# Antibody swaps against ribosomal protein L29

The target is 50S ribosomal protein L29 from Bacillus.

Target sequence (residues cited without a prefix): MDEKTKELMKERINELKSELKQSVEEKEVVQSFINKQEGSIPTVVNDTLRRQIRKLTSNIKSIEASLKHYE

Starting antibody Fv (heavy chain H: and light chain L:, each numbered sequentially): VH: EVKLVESGGGLVAPGGSLKLSCAASGFTESNLRSSWVRQTPEKRLEWVAYISSDGSSTYYPDTVKGRFTISRDNAKNTLYLQMSSLKSEDTAIYYCIRYYRGGGYWGQGTTLTVSS VL: DVLMTQTPLSLPVSLGDQASISCRSSQTVQLLPGVDLLEWYLQKPGQSPKLLIYRGSNRFSGVPDRFSGSGSGTDFTLKISRVEAEDLGVYYCFQNLHEQETFGGGTKLEIK

Modelled complex:
Amino acid sequence: MDEKTKELMKERINELKSELKQSVEEKEVVQSFINKQEGSIPTVVNDTLRRQIRKLTSNIKSIEASLKHYE
Amino acid sequence: EVKLVESGGGLVAPGGSLKLSCAASGFTESNLRSSWVRQTPEKRLEWVAYISSDGSSTYYPDTVKGRFTISRDNAKNTLYLQMSSLKSEDTAIYYCIRYYRGGGYWGQGTTLTVSS
Amino acid sequence: DVLMTQTPLSLPVSLGDQASISCRSSQTVQLLPGVDLLEWYLQKPGQSPKLLIYRGSNRFSGVPDRFSGSGSGTDFTLKISRVEAEDLGVYYCFQNLHEQETFGGGTKLEIK
Repeated sequence: MDEKTKELMKERINELKSELKQSVEEKEVVQSFINKQEGSIPTVVNDTLRRQIRKLTSNIKSIEASLKHYE
Repeated sequence: EVKLVESGGGLVAPGGSLKLSCAASGFTESNLRSSWVRQTPEKRLEWVAYISSDGSSTYYPDTVKGRFTISRDNAKNTLYLQMSSLKSEDTAIYYCIRYYRGGGYWGQGTTLTVSS
Repeated sequence: DVLMTQTPLSLPVSLGDQASISCRSSQTVQLLPGVDLLEWYLQKPGQSPKLLIYRGSNRFSGVPDRFSGSGSGTDFTLKISRVEAEDLGVYYCFQNLHEQETFGGGTKLEIK
């Protein structure tokens, strides 16, 4: 693997790490919003937000699993 | 909402020069790796330039190496493509691409026509 | 160079049909296990290409779930479960792992 390819791969890995950080932060924001409403969110909205939480959680787990192979 | 707008295209004689710009807005980060890609009249998509997020690395295909220069000004959130020694085969729609949250975002394109 | 080969070049369908498009790369586009730097784009007439799928199987924001991407390494597939009129256009696969960023030749999805 040449030096240019190694450099490009490192940049892509750093992008994955940044995406992971952002996904964790987004999940915390959405979860905090749900918690602050104490069940007063309309059912359709609550279901949408919880689906987003599951999607973020799945994405976070996938990125974490992949990054284990880099270190 | 994120947006990329290319500008600077036009009609140029063979051997001429032209500089394209790509203004970005709505991105939370200004230091994102970027590329220029062109679409030929035959609808083929070709990569023509790459620049790293901090501007320290640039890459080009052999077809444009030595003739095209990608650069960036992160303070202005703008990407550039300086083109020289233009040939008829450089006629295309030029798109800038910025990579953000795992995906490529494309502008609307700017058209370069190289003709006598 | 990393050659990206799409098949078919033209895919005539009736609305409501399932459609399947193949993309094969001459070299692996895998960055890490579980991470393939393979994207799918749709270009409608008069528009720029728009991202549908990134990293092989992740739907971009706002993309309907009738679009799905699969595959790894060198062999990738885009499927549309029920084609709608808005899905017509040219589909491109694209890899950005290697220094040479390369596109497939395109697959035109059109009405029979």

Every structure and effect described here comes from computer prediction, not measurement.

## Design 1

Assume L:L32Y is introduced. Is binding predicted to drop?

Result: Yes, sharply. In CDR-L1, L:L32 rests against I13, S66, L67, H69 and Y70. With tyrosine, the complex cannot be modelled reliably. The bulkier, more polar ring probably fits poorly where leucine spans these helical residues.

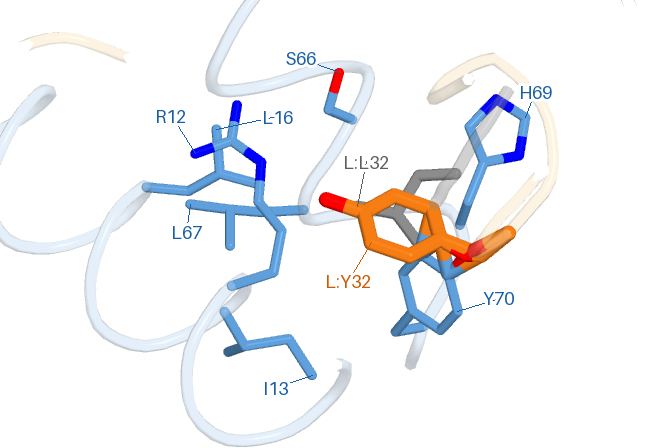
L:L32Y near I13, S66, L67, H69 and Y70, with the old side chain gray, the new one orange and target residues blue. These views use one predicted model apiece and draw its polar contacts as dashes; only those that persist from model to model count as bonds in the text.

## Design 2

Does the L:N96H variant retain less predicted affinity than the baseline?

Result: No, it holds more and becomes the baseline. Both residues at this CDR-L3 position make a backbone hydrogen bond to R12. Elsewhere, an H:S53 hydrogen bond to E11 and the L:R55 contact with L16 disappear, so the contacts do not explain the gain.

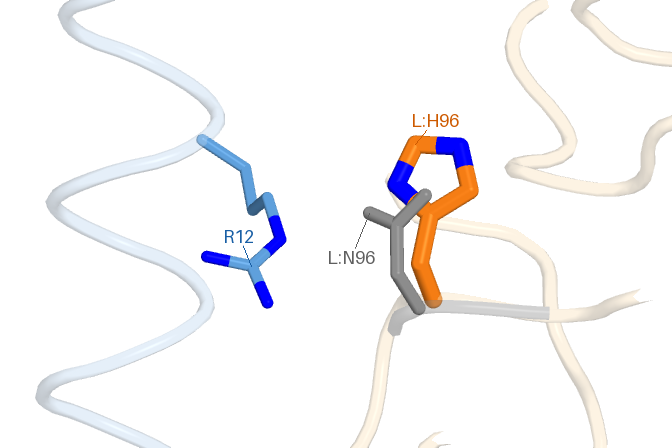
L:N96H beside R12.

## Design 3

What does H:L32G/L:E99V do to predicted binding?

Result: Nothing notable, and the baseline stays. Neither residue at H:32, in CDR-H1, touches the target consistently. In CDR-L3, L:E99 trades its salt bridge with K4 for valine's nonpolar contact with K4 and L8. H:Y50 also gains a hydrogen bond to R12, and L:R55 meets L16 again. Gains and losses may roughly cancel.

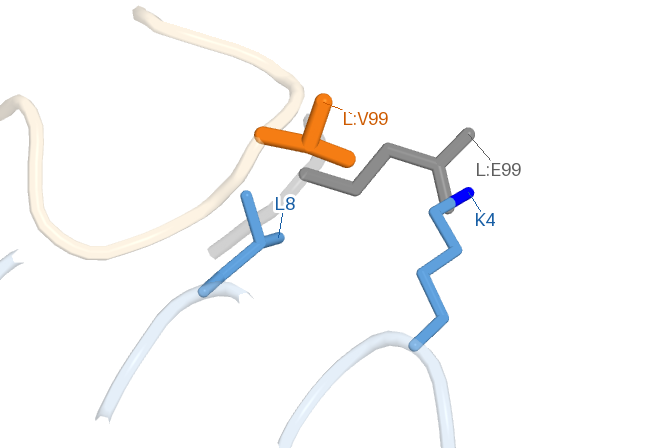
L:E99V beside K4 and L8.

## Design 4

Should H:G104S be considered a downgrade from the baseline?

Result: Yes, a large predicted downgrade, and it is dropped. Neither glycine nor serine at this CDR-H3 position makes lasting contact with the target. Glycine permits unusual backbone angles, so the swap may alter the loop's shape in this sequence context, but the contacts offer no explanation.

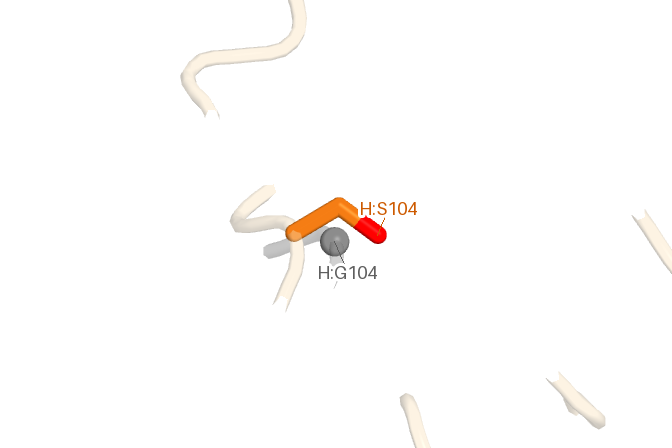
H:G104S, with no target residue close enough to draw.

## Design 5

Does H:E29S/L:L32S/L:H96G push predicted affinity up or down?

Result: Far down, with no dependable model of the complex. In the baseline, H:E29 in CDR-H1 hydrogen bonds to S18 and Q22, L:L32 lies against S66, L67, H69 and Y70, and L:H96 bonds to R12 through the backbone. Small, polar serine plausibly cannot replace leucine's packing, though the three swaps cannot be judged separately.

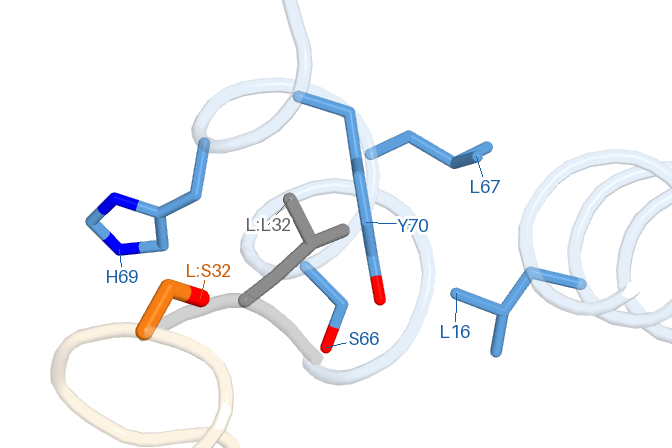
L:L32S near L16, S66, L67, H69 and Y70.

## Design 6

Is this binder improved by L:L31I/L:P33A/L:L97I?

Result: It appears not; predicted binding worsens greatly. In the baseline's CDR-L1, L:L31 covers M9, R12 and I13, while L:P33 touches H69 and makes a backbone hydrogen bond to S66. L:L97 in CDR-L3 grazes L8, M9 and R12.

The variant settles on a different patch: L:I31 meets V30, F33 and L49, L:I97 meets V29, and L:A33 has no lasting partner. Branching near the backbone and the loss of proline's rigidity may reshape the loops, but no single swap can be blamed.

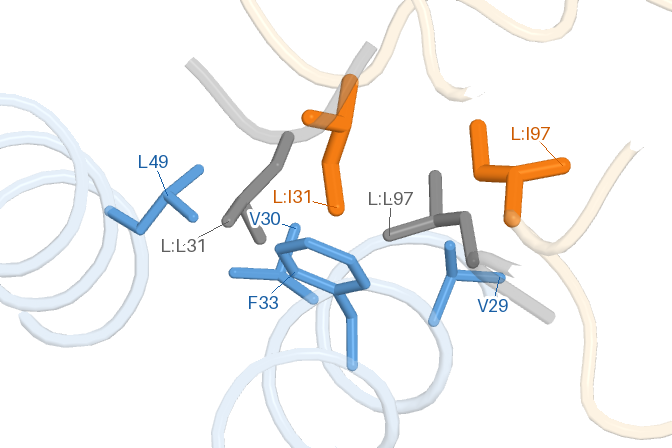
L:L31I and L:L97I near V29, V30, F33 and L49, with the old binder laid onto the new pose.

## Design 7

Assume H:G103P/H:G104S/L:E99V is introduced. Is binding predicted to drop?

Result: No, it is predicted to rise, and all three swaps enter the baseline. L:V99 exchanges the K4 salt bridge for hydrophobic contact with L8, and H:Y50 gains a hydrogen bond to R12. Neither CDR-H3 position steadily touches the target, before or after.

H:G104S does badly alone, and L:E99V is part of a neutral pair in design 3, so context matters. Proline may favor a loop shape that accommodates the neighboring serine, although its contribution is not isolated.

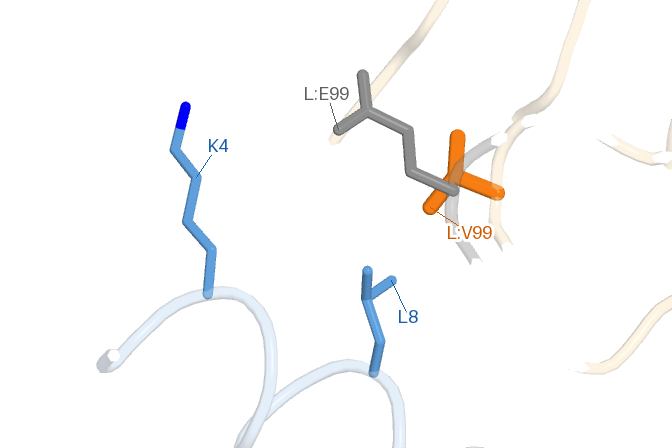
L:E99V near K4 and L8.

## Design 8

Does the H:E29I variant retain less predicted affinity than the baseline?

Result: No, it retains about the same, and the baseline is unchanged. Here H:E29 only brushes S18, as does isoleucine. Exchanging a charged side chain for a hydrophobic one to so little effect suggests that this position contributes little in this baseline.

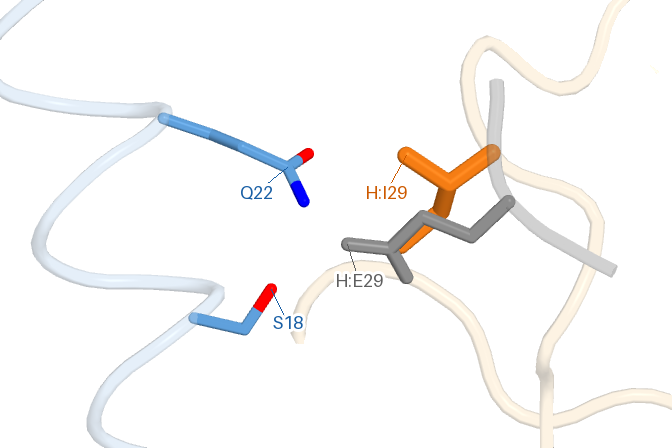
H:E29I near S18 and Q22.

## Design 9

What does H:R33S/H:R101G/L:L31A do to predicted binding?

Result: It weakens binding greatly. H:R33 in CDR-H1 lies against E11 and R12 and forms a salt bridge with E15. Serine hydrogen bonds to R12 and E15 and removes the positive charge near R12, but gives up the salt bridge. In CDR-H3, H:R101 loses its hydrogen bond and packing with Q22, leaving glycine with only glancing contacts. L:A31 reaches M9 instead of R12 and I13.

H:Y50 also loses its bonds to E11 and R12. New hydrogen bonds to E7 apparently cannot offset shortening three interface side chains together.

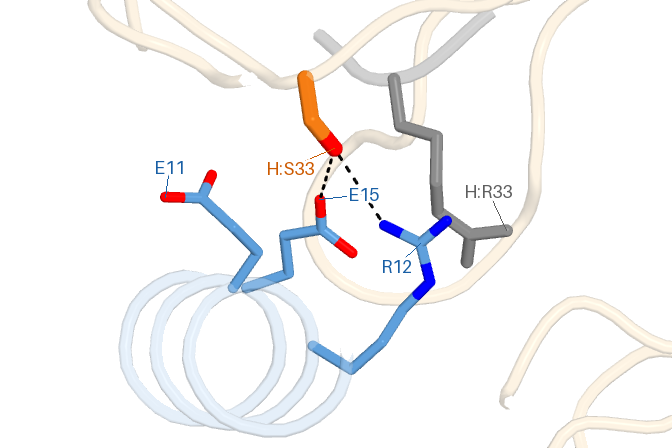
H:R33S beside E11, R12 and E15.

## Design 10

Should L:V35A/L:R55G be considered a downgrade from the baseline?

Result: Yes, a severe predicted downgrade, with no trustworthy binding arrangement. In the baseline, L:V35 in CDR-L1 touches L16, while L:R55 in CDR-L2 forms a salt bridge with E19 and a hydrogen bond to N59. Alanine offers less hydrophobic surface and glycine has no side chain to pair with E19. Either loss could matter.

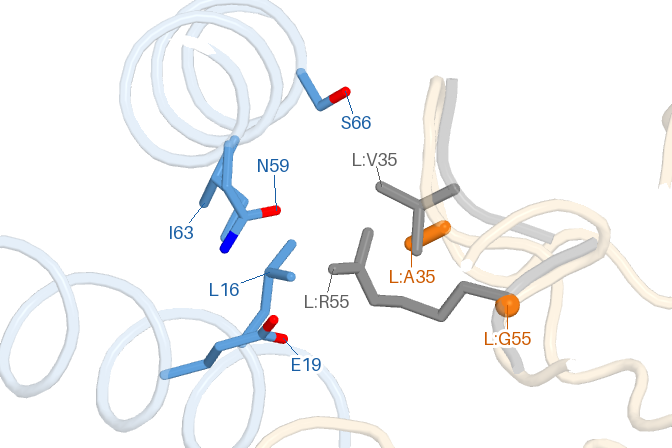
L:R55G and L:V35A near L16, E19 and N59, with the variant laid onto the earlier design's pose.

## Design 11

Does L:D36N/L:Q100P push predicted affinity up or down?

Result: Up, and the pair joins the baseline. Neither L:36 in CDR-L1 nor L:100 in CDR-L3 holds a target contact, before or after. However, neighboring L:V99 now lies against K4 and makes a backbone hydrogen bond to it. Proline may steady that loop, and removing a negative charge may suit a glutamate-rich target face. Neither swap is tested alone.

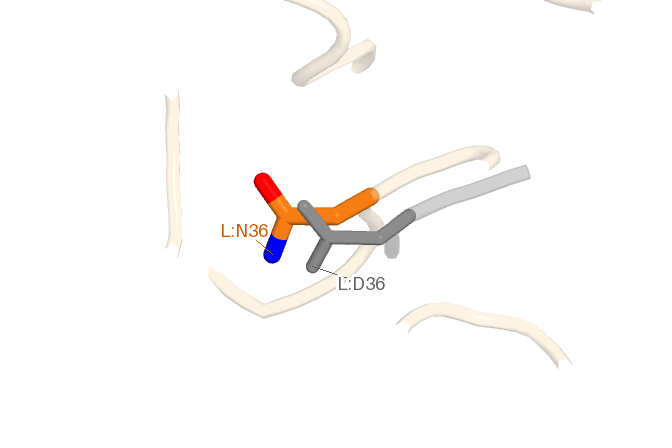
L:D36N, with no target residue near enough to draw.

## Design 12

Is this binder improved by L:L31Y/L:R55N?

Result: It appears not; predicted binding worsens greatly, and the binder's placement becomes uncertain. Tyrosine may crowd the spot where L:L31 meets M9, R12 and I13, while short, neutral asparagine cannot reproduce the L:R55 salt bridge with E19. Their separate effects are unknown.

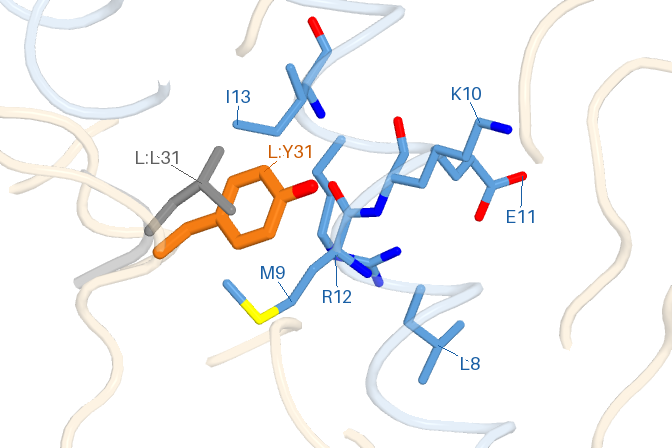
L:L31Y near M9, R12 and I13, with the variant laid onto the earlier design's pose.

## Design 13

Assume H:Y50N/L:R55H/L:V99T is introduced. Is binding predicted to drop?

Result: Yes, steeply. In CDR-H2, H:Y50 covers L8 and hydrogen bonds to E11 and R12, whereas asparagine keeps no lasting contact. L:H55 merely skims L16 and E19, without arginine's salt bridge. L:T99 hydrogen bonds to R12 but loses valine's contacts with K4 and L8. Uncovering hydrophobic L8 and losing a charge pair probably outweigh the new bond.

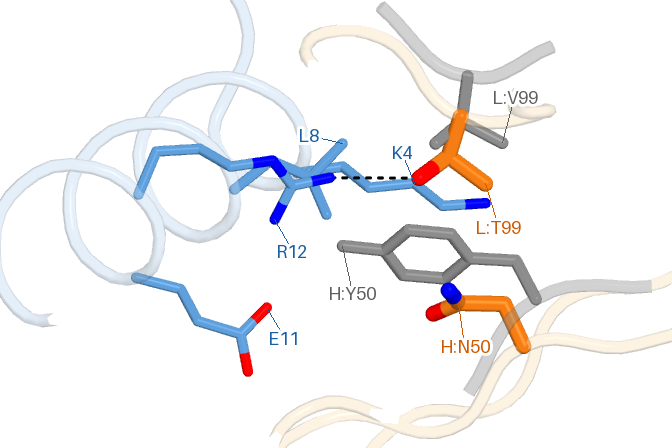
L:V99T and H:Y50N near K4, L8, E11 and R12.

## Design 14

Does the H:R101Y variant retain less predicted affinity than the baseline?

Result: Yes, it retains less. H:R101 lies along Q22, hydrogen bonds to it and forms a salt bridge with E26. Tyrosine rests against S18, E19 and Q22 but makes neither polar interaction. The H:E29 bond to Q22 and the L:L97 backbone bond to R12 also go, although L:R55 gains a bond to N59. This acidic stretch seems to prefer a long, positive side chain to ring packing.

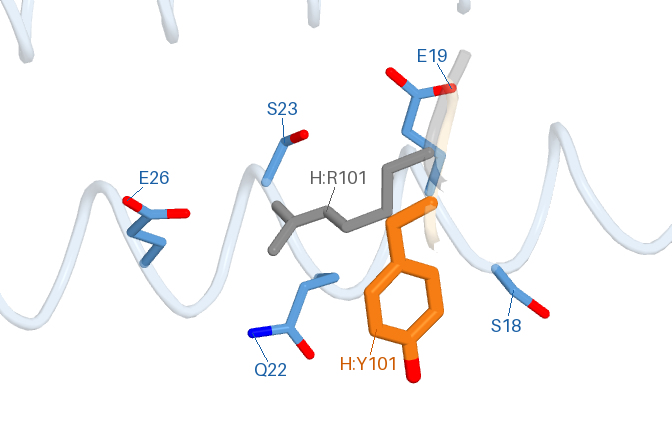
H:R101Y beside S18, E19, Q22 and E26.

## Design 15

What does H:R33Q/H:Y59V do to predicted binding?

Result: It weakens binding. H:Q33 hydrogen bonds to R12, E15 and the E11 backbone, but lacks arginine's salt bridge with E15. In CDR-H2, H:V59 still touches K4 but has no hydroxyl to bond with E7. H:Y50 also loses its bonds to E11 and R12. As in design 9, removing the positive charge near R12 brings no net gain, though accompanying swaps obscure its own effect.

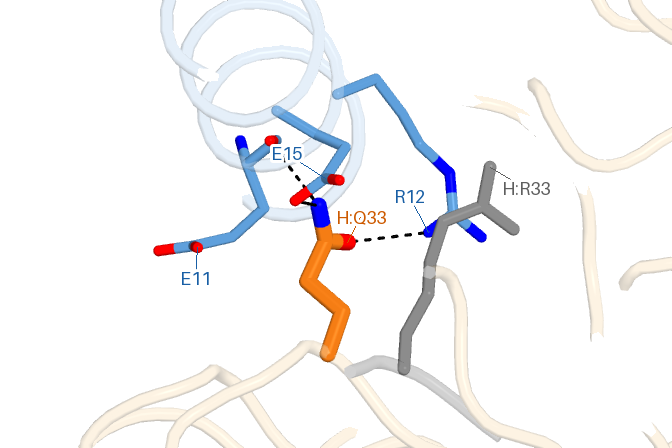
H:R33Q beside E11, R12 and E15.

## Design 16

Should L:G34T be considered a downgrade from the baseline?

Result: Yes, a predicted downgrade. L:G34 in CDR-L1 only grazes S66. Threonine hydrogen bonds to it, but neighboring L:P33 loses its backbone bond to the same residue. One bond replaces another, and the branched side chain may strain a turn that suits glycine.

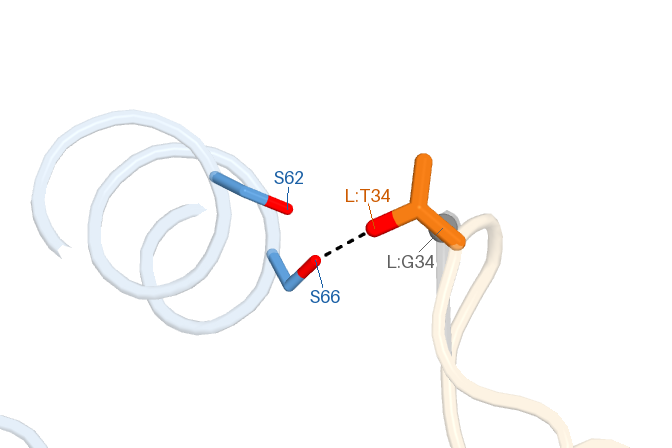
L:G34T near S62 and S66.

## The best design

Design 11 is the best overall, with a confidently modelled interface and much better predicted binding than the start. It carries H:G103P/H:G104S/L:N96H/L:D36N/L:E99V/L:Q100P.

Final sequence: VH: EVKLVESGGGLVAPGGSLKLSCAASGFTESNLRSSWVRQTPEKRLEWVAYISSDGSSTYYPDTVKGRFTISRDNAKNTLYLQMSSLKSEDTAIYYCIRYYRGPSYWGQGTTLTVSS VL: DVLMTQTPLSLPVSLGDQASISCRSSQTVQLLPGVNLLEWYLQKPGQSPKLLIYRGSNRFSGVPDRFSGSGSGTDFTLKISRVEAEDLGVYYCFQHLHVPETFGGGTKLEIK

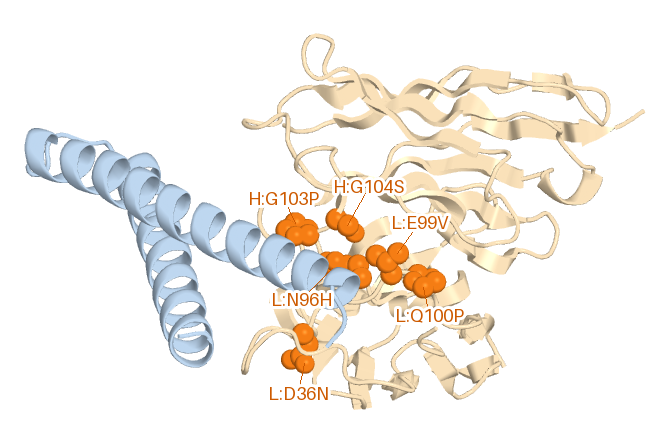
The final complex, with the target pale blue, the binder pale orange and side chains that differ from the start as orange spheres.

## What this target wants

The predictions favor leucines at L:31 and L:32, covering M9, R12, I13 and the patch from S66 to Y70, followed by proline and glycine at L:33 and L:34. They favor arginines facing the target's glutamates: H:R33 with E15, L:R55 with E19 and H:R101 with E26. Tyrosines at H:50 and H:59 combine packing on L8 and K4 with hydrogen bonds to E11, R12 and E7. Histidine is preferred to asparagine at L:96, and valine at L:99 suits K4 and L8 alongside the other retained swaps.

Single swaps support L:L32, L:G34, L:H96 and H:R101 most directly; the other preferences rest on combinations. H:29 appears tolerant.

The predictions argue against enlarging or shrinking the CDR-L1 leucines, neutralizing the arginines, introducing H:G104S alone, or adding a hydrogen bond that displaces an existing one. They also favor attention to loop residues beside the contacts, where swaps can help or hurt depending on their neighbors.